# Editing a minibinder against ARH2

The target is the inactive ADP-ribosyltransferase ARH2 from Euteleosteomorpha: MEKFKAAMVLGAVGDALGYKKGRWESCTSGKKIQEELASLGGLESLTLDPENWPLSDAVLMHMTTAEALITDYWCLEDLYREAVRLYVEAMVSLQGRAPDPATVEPCVHLKPHNFLLAWHTPFNEKGSGFGAAAKAMCVGMRYWQPERLDNLVEVSIEIGRMTHNHPTGFLGSLTTALFASFAIQGKPLVTWGRELMKVIPRAEEFCKKTIRHMAEYQENWFYFEAKWQFYLEEREIDKDGNNKPSFPDAYDAEETDKMYKRWSSEGRAGRRGHDAPMIAYDALLAAGGDWAELCKRAMFHGGESEATGLIAGCLYGLMNGINQVPLNLYRDLDKREHLEELGEALYKAASAEKCTEK

The starting binder has 75 residues: DDDDERFFQVLERMFLKKVRKMNGEDPDDDDDDDLDLLDNPDFKKWFREKSKNFPSKGLPIEELAKEFKKKFRRR

Backbone model:
């Protein structure tokens, strides 16, 4: 229970740090971010209050996904109808607050008044953004048990593709859900990437059975797998038994920015469903369990640092709890009590869940 | 550049693995034949031409597998 609460809170802490009211989100230099942090007195001197350290729209979407997952749904279709209703409500709540178009635009095709097709959105060639990945860790918390892998795969894909109907997008939601499950199971961090690669064929099989967008998916599926295989080979962790990740000798802020851009398709790191979870994962590997080092790599870099911070902070909380994180980072955090309530409710729902019959 | 070459080598290996799977073969079973193709300049030129716009455009694996069979695995 405490690790589920820590996941929700530390995900939001990571988002707030990477975001810094848009200032650090828009900065393309991790070195400049870290220099500015030093001028503020370092991590131990910050007070993350709602006025100066608001949460990005990505946290709202993750919390909204969690709200759907804690309801008493009879079947997965009822879950998806509830998720659609809640996402649309969340979009209404953003009116007049200059919402990020990358948050709002994925939701325009949701059909909350169509009982049969509420979550059936068109294939979207632009649906490869990080938003699916960033909202899906709670799916893996809800369905973390090894015997519930089929539910994890199906739910993460449907939750992802209802807003990001492109394999690069919704395979990102599978990835962050699966990593959350691996964290809860206590699987060694170094194995997560190659275990993801073993699950992707099951996801492909599920998509074929739903008989939606088969031609578009077949054309676009290979990219995600290719990028992840390349990354795992570069780190020398693609094969079973290879448990010592290969890092640059001087893996500083400038080298970090350079490496993260190499995995991007468009030069800005962390914008897509494939590289946001990859950056978070690499940051966790390189940090070796140290919270301050994780912050430098996942939250203080020149890419989409709010998204990678959210993912990494959530996964860190599932692995480690909150005890090693300085209290000043979450004492005054926006929505802290609600985040803790969602974490508790997710734990109770996952623990009380009877084996679903398909 | 050198990173681009490494990435295309990953693409080549993964393509051949998918072709074996689509043919009902063990994707891990036939490494010697794959090693011959991975060093075959005609295969590398063909695959690099077909994948030159990747990732900006998708890669239609099933259509490429059919063309591959006609060019390199004639039966």
């Amino acid at each position: 229970m405490e690790k589920f609460k820590a996941a929700m809170v530390l995900g939001a802490v990571g988002d707030a740090l990477g975001y810094k009211k848009g200032r650090w989100e828009s900065c393309t230099s991790g070195k400049k971010i870290q220099e500015e942090l030093a001028s503020l007195g370092g991590l131990e001197s910050l007070t993350l209050d709602p006025e100066n350290w608001p949460l990005s729209d990505a946290v709202l979407m993750h919390m909204t996904t969690a709200e759907a997952l804690i309801t008493d749904y009879w079947c997965l279709e009822d879950l998806y109808r509830e998720a659609v209703r809640l996402y649309v409500e969340a979009m209404v709540s953003l009116q007049g607050r200059a919402p990020d178009p990358a948050t709002v635009e994925p939701c325009v095709h949701l059909k909350p008044h169509n009982f049969l097709l509420a979550w059936h959105t068109p294939f979207n060639e632009k649906g490869s953004g990080f938003g699916a990945a960033a909202k899906a860790m709670c799916v893996g918390m809800r369905y973390w048990q090894p015997e519930r892998l089929d539910n994890l795969v199906e739910v993460s894909i449907e939750i992802g593709r209802m807003t990001h109907n492109h394999p690069t997008g919704f395979l990102g939601s599978l990835t962050t859900a699966l990593f959350a499950s691996f964290a809860i199971q206590g699987k060694p961090l170094v194995t997560w990437g190659r275990e993801l690669m073993k699950v992707i064929p099951r996801a492909e099989e599920f998509c074929k059975k739903t008989i939606r967008h088969m031609a578009e998916y077949q054309e676009n599926w290979f990219y995600f797998e290719a990028k992840w295989q390349f990354y795992l080979e570069e780190r020398e962790i693609d094969k079973d038994g290879n448990n010592k990740p290969s890092f640059p000798d001087a893996y500083d802020a400038e080298e970090t920015d350079k490496m993260y851009k190499r995995w991007s398709s468009e030069g800005r790191a962390g914008r897509r469903g494939h590289d946001a979870p990859m950056i978070a994962y690499d940051a966790l590997l390189a940090a070796g369990g140290d919270w301050a080092e994780l912050c430098k790599r996942a939250m203080f870099h020149g890419g989409e640092s709010e998204a990678t911070g959210l993912i990494a902070g959530c996964l860190y909380g599932l692995m480690n709890g909150i005890n090693q994180v300085p209290l000043n980072l979450y004492r005054d955090l926006d929505k802290r009590e609600h985040l803790e309530e969602l974490g508790e409710a997710l734990y109770k729902a996952a623990s009380a869940e009877k084996c679903t019959e398909k | 550049d050198d990173d681009d070459e490494r990435f295309f080598q990953v693409l080549e290996r993964m393509f051949l693995k998918k072709v074996r799977k689509m043919n009902g073969e063990d994707p891990d079973d036939d490494d010697d034949d794959d090693l011959d193709l991975l060093d075959n300049p005609d295969f590398k030129k063909w695959f690099r031409e077909k994948s030159k716009n990747f990732p900006s455009k998708g890669l239609p694996i099933e259509e490429l597998a059919k063309e591959f069979k006609k060019k390199f695995r004639r039966r």

The target site is mostly helical. F222, Y223, A226 and F230 form a largely nonpolar strip, bordered by Q218, E219, E225, K227, Q229, E233, E234 and R262. The binder meets it mainly with helix 1, a loop around positions 54–59 and the start of helix 4. Below, three-digit residue numbers belong to the target and all others to the binder.

All structures here are predicted, and the binding outcomes are computed from them rather than measured. Each round edits the parent sequence, the best design so far.

## Round 1: F54→L

What happens to binding when the binder carries F54→L?

Predicted binding improves. In the binder's loop, F54 rests against target F222 and Y223, whereas the smaller leucine makes no consistent contact in this model. The contacts do not explain the gain, but an aromatic ring appears unnecessary here. The edit enters the parent sequence.

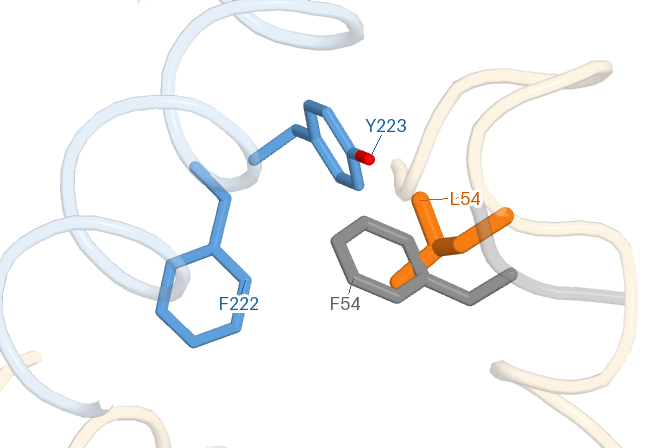
F54→L, with the old side chain in gray, the new one in orange, and target F222 and Y223 in blue. These views use one predicted model apiece and draw its polar contacts as dashes; a bond that most other predictions lack is treated as absent in the text.

## Round 2: F15→W, K18→M, K21→H

How would F15→W, K18→M and K21→H change the interaction?

They are predicted to weaken it greatly. In helix 1, K18 lies against target F222 and forms a salt bridge with E225, while F15 and K21 only graze F222 and P201, respectively. The variant cannot be placed reliably on the target. Methionine cannot keep the salt bridge, a plausible cause, though the bulky tryptophan or the histidine may contribute. The parent sequence stands.

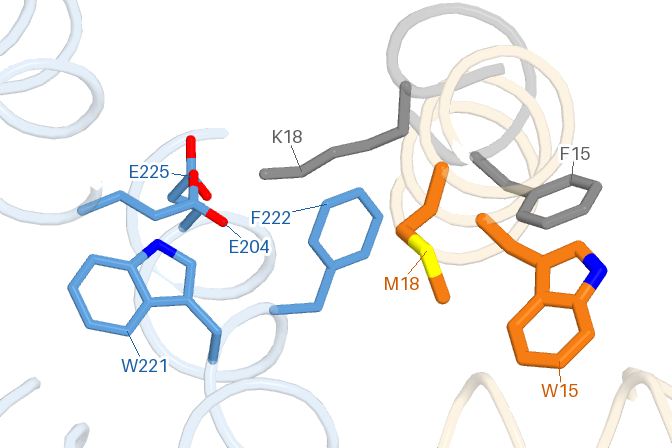
K18→M and F15→W, with target E204, W221, F222 and E225.

## Round 3: R13→H, F15→N, L59→I

Is it true that R13→H, F15→N and L59→I would leave binding unaffected?

No, predicted binding drops sharply. R13 in helix 1 pairs with target E233, and F15 brushes F222. Loop residue L59 touches F222 and shares a backbone hydrogen bond with E219. No dependable bound arrangement emerges after the edits. A short, mostly neutral histidine probably replaces arginine poorly, but its effect is not isolated. None of the edits is kept.

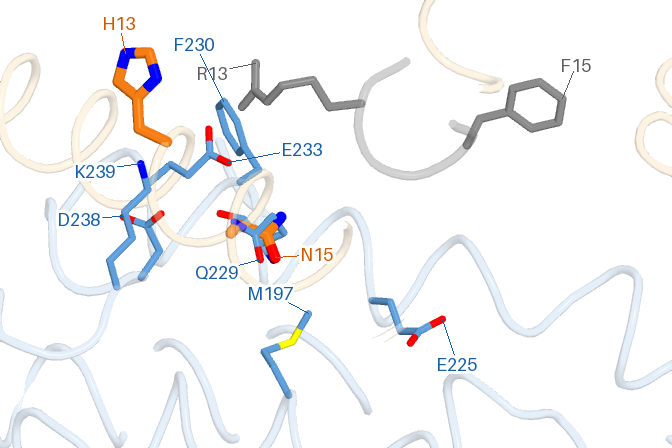
F15→N and R13→H overlaid on the parent sequence's pose, with target residues including E225, Q229, F230 and E233.

## Round 4: R6→Q, F7→L, E62→P

What happens to binding with R6→Q, F7→L and E62→P?

Binding is expected to deteriorate. In helix 1, F7 spans target A226, K227 and F230, while leucine reaches only F230. Q6 gives up R6's contact with F230 but replaces a like-charge approach to R262 with a hydrogen bond. In helix 4, P62 still touches Q218 but lacks E62's hydrogen bond to it. The losses seem to outweigh the gain, and the parent sequence is retained.

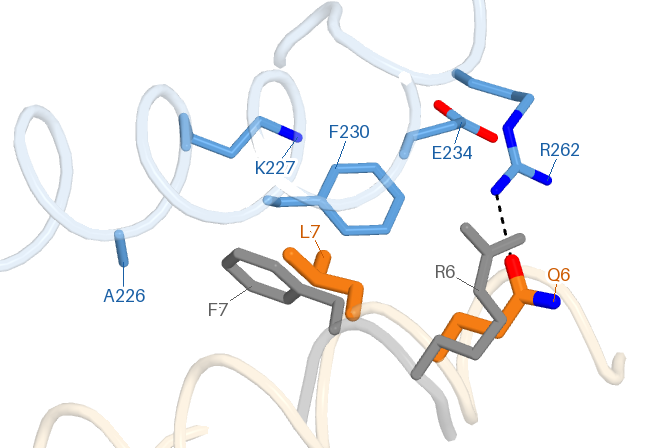
F7→L and R6→Q, with target A226, K227, F230, E234 and R262.

## Round 5: L59→H

How would L59→H change the interaction?

It would weaken it, by prediction. Both residues make the backbone hydrogen bond to target E219 and lean on F222, so no lost contact accounts for the result. The more polar histidine may be a poorer partner for that nonpolar ring. Leucine stays.

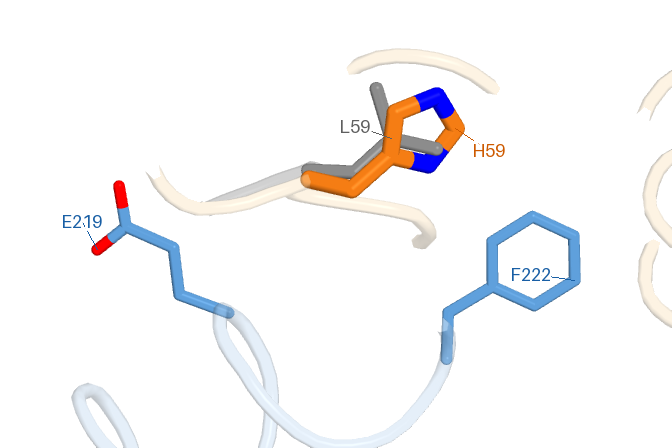
L59→H, with target E219 and F222.

## Round 6: F7→N, K21→R, I61→W

Would F7→N, K21→R and I61→W leave binding unaffected?

No, modelled binding falls. The small, polar N7 keeps target F230 but loses A226 and K227. R21 loses a faint contact with P201, and W61 meets F222 as isoleucine does. Elsewhere, binder V10 gains contact with E233 and L11 with F230, while P55 trades packing against Y223 for a backbone hydrogen bond. As in round 4, losing the F7 ring is a likely but unproven cause. The edits are dropped.

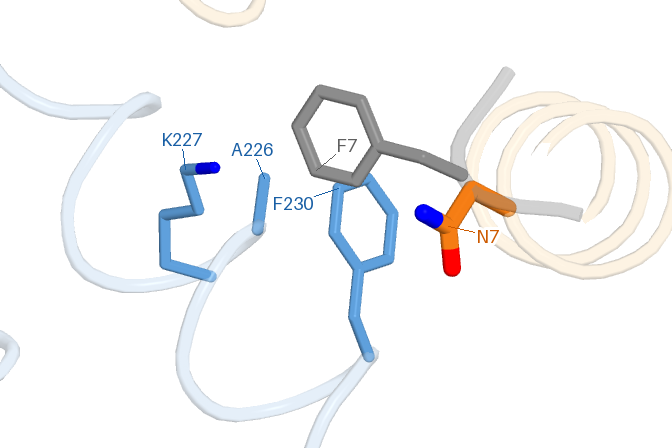
F7→N, with target A226, K227 and F230.

## Round 7: D3→I, R6→K, K44→Q

What happens when the binder carries D3→I, R6→K and K44→Q?

Binding is predicted to improve. Near the binder's N-terminus, I3 gives up D3's salt bridge with target R262. K6 loses R6's contact with F230 and remains near the similarly charged R262. Position 44, in helix 3, has no lasting target contact before or after. These changes offer no clear reason for the gain, and no single edit can be credited. All three join the parent sequence.

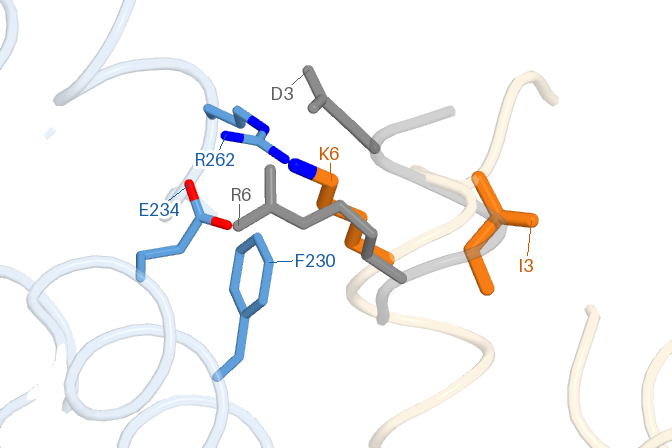
R6→K and D3→I, with target F230, E234 and R262.

## Round 8: V10→A, K18→R, L54→R

How would V10→A, K18→R and L54→R alter the interaction?

The computed interaction becomes far weaker. In the parent sequence, V10 sits against target Q229 and F230, K18 engages F222 and E225, and L54 now touches Y223. The variant's placement is too uncertain to assign contacts. Alanine may leave a gap, arginine may fit differently from lysine despite its matching charge, and R54 puts a charge beside the nonpolar strip. Nothing carries forward.

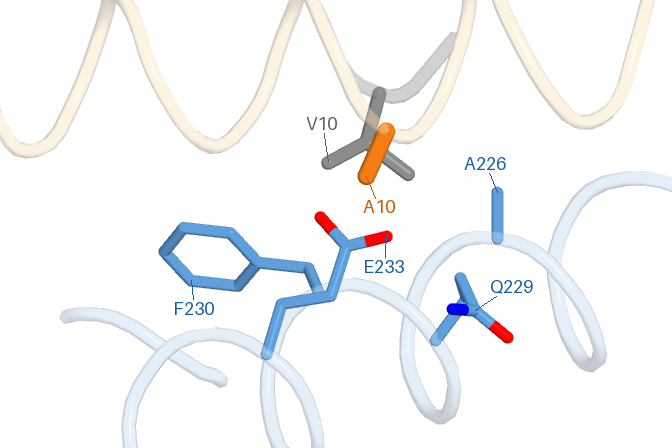
V10→A, with target A226, Q229, F230 and E233.

## Round 9: D4→H

Is it true that D4→H would make no difference to binding?

No, binding is expected to drop. In the parent sequence, loop residue D4 lies against target R262 and forms a salt bridge with it, as D3 does in the starting design. Histidine makes no stable contact, which suggests that the negative charge matters. D4 remains.

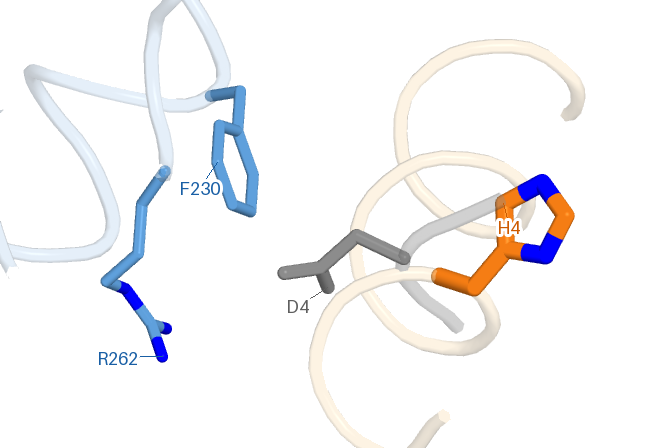
D4→H, with target F230 and R262.

## Round 10: V10→S, R13→F, E62→F

What becomes of binding with V10→S, R13→F and E62→F?

Predicted binding deteriorates severely. The edits remove the valine that covers target Q229 and F230, the arginine that pairs with E233, and the glutamate that hydrogen-bonds to Q218. No trustworthy complex results. A polar group at a nonpolar contact and nonpolar rings at polar contacts could each be responsible. The parent sequence is unchanged.

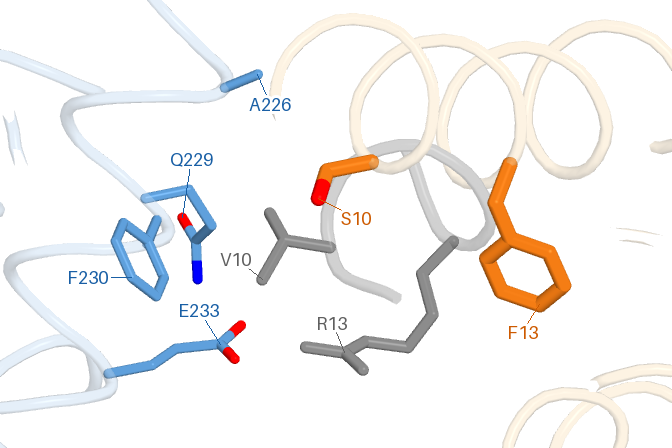
V10→S and R13→F overlaid on the parent sequence's pose, with target A226, Q229, F230 and E233.

## Round 11: K6→G, F15→P, E62→L

How would K6→G, F15→P and E62→L affect the interaction?

They are expected to weaken it drastically. Beforehand, K6 is near target R262, F15 skims F222 and E62 hydrogen-bonds to Q218. Afterward, the binder's position is unresolved. Flexible glycine and proline, which lacks a backbone NH, may destabilize helix 1, and leucine's side chain cannot hydrogen-bond. These edits are discarded.

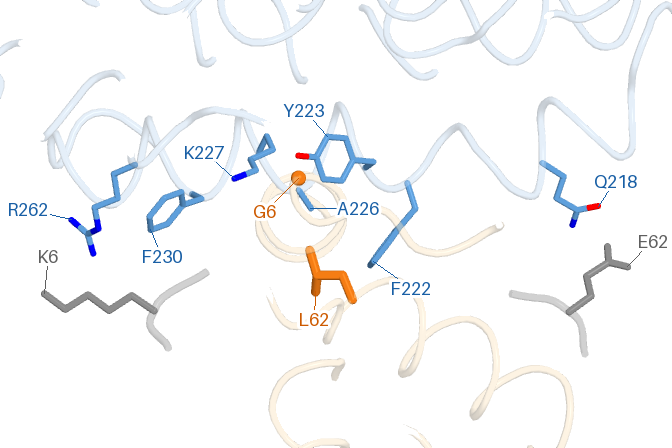
E62→L and K6→G overlaid on the parent sequence's pose, with target residues including Q218, F222, F230 and R262.

## Round 12: L11→M, E12→M, I61→V

Is binding unaffected by L11→M, E12→M and I61→V?

No, predicted binding rises. In helix 1, M11 keeps L11's contact with target F222 but not A226, and position 12 has no persistent contact either way. In helix 4, V61 settles against F222, which I61 by now only grazes. A better fit around that ring may explain the gain, although the edits are not tested separately. All three pass into the parent sequence.

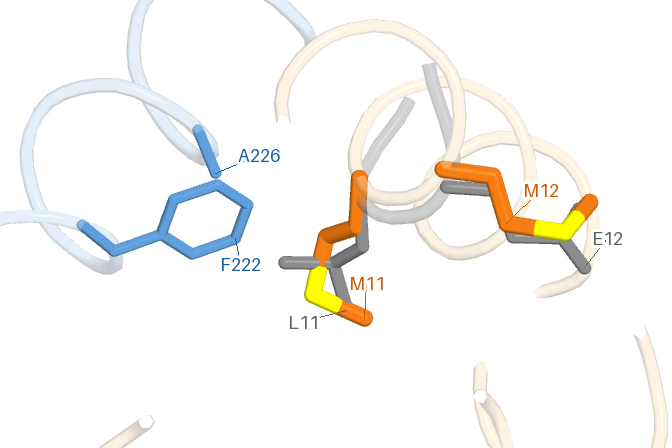
L11→M and E12→M, with target F222 and A226.

## Round 13: M11→I, K21→A, K71→R

What happens to binding with M11→I, K21→A and K71→R?

Modelled binding deteriorates. I11 still meets target F222, and positions 21 and 71 have no regular target contact in either design, but binder F7 loses its contact with Y223. Unlike leucine and methionine, isoleucine branches next to the backbone and may shift helix 1, though the other edits could also matter. The parent sequence holds.

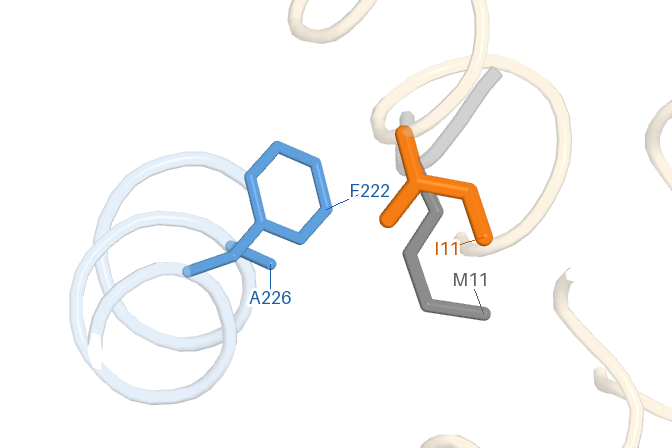
M11→I, with target F222 and A226.

## Round 14: D33→E

How would D33→E change the interaction?

The prediction is that it would hardly change. Neither side chain at this helix 2 position engages the target, and both carry the same charge, which probably explains the level result. The edit is not adopted.

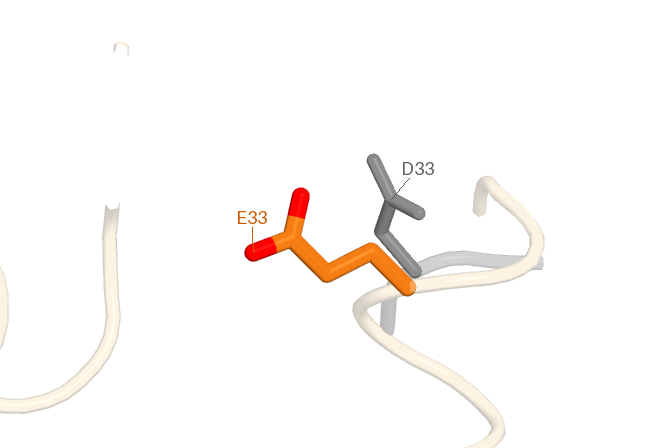
D33→E, with no target residue close enough to be drawn.

## The resulting design

The best design comes from round 12: DDIDEKFFQVMMRMFLKKVRKMNGEDPDDDDDDDLDLLDNPDFQKWFREKSKNLPSKGLPVEELAKEFKKKFRRR

It carries D3→I, R6→K, L11→M, E12→M, K44→Q, F54→L and I61→V. Its interface is modelled with confidence, and its predicted binding is far better than the starting design's.

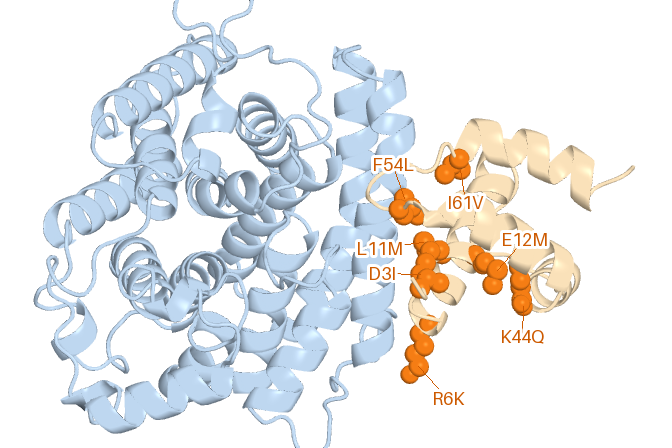
The whole final complex, with the target in pale blue, the binder in pale orange and side chains that differ from the start as orange spheres.

## What this target wants

The predictions favor nonpolar side chains along the target's aromatic strip. On binder helix 1, a large ring at 7 spans Y223, A226, K227 and F230, and valine at 10 covers Q229 and F230. Binder M11, L59, V61 and the never-edited M14 surround target F222, while L54 and P55 meet Y223.

Around the strip, they favor complementary charges: binder D4 with target R262, R13 with E233, and K18 with E225. Binder E62 lies against target Q218.

Single edits argue against histidine at 4 or 59. Combined edits suggest, less firmly, avoiding smaller side chains at 7 and 10, isoleucine at 11, replacements for R13, K18 or E62, and glycine or proline within helix 1.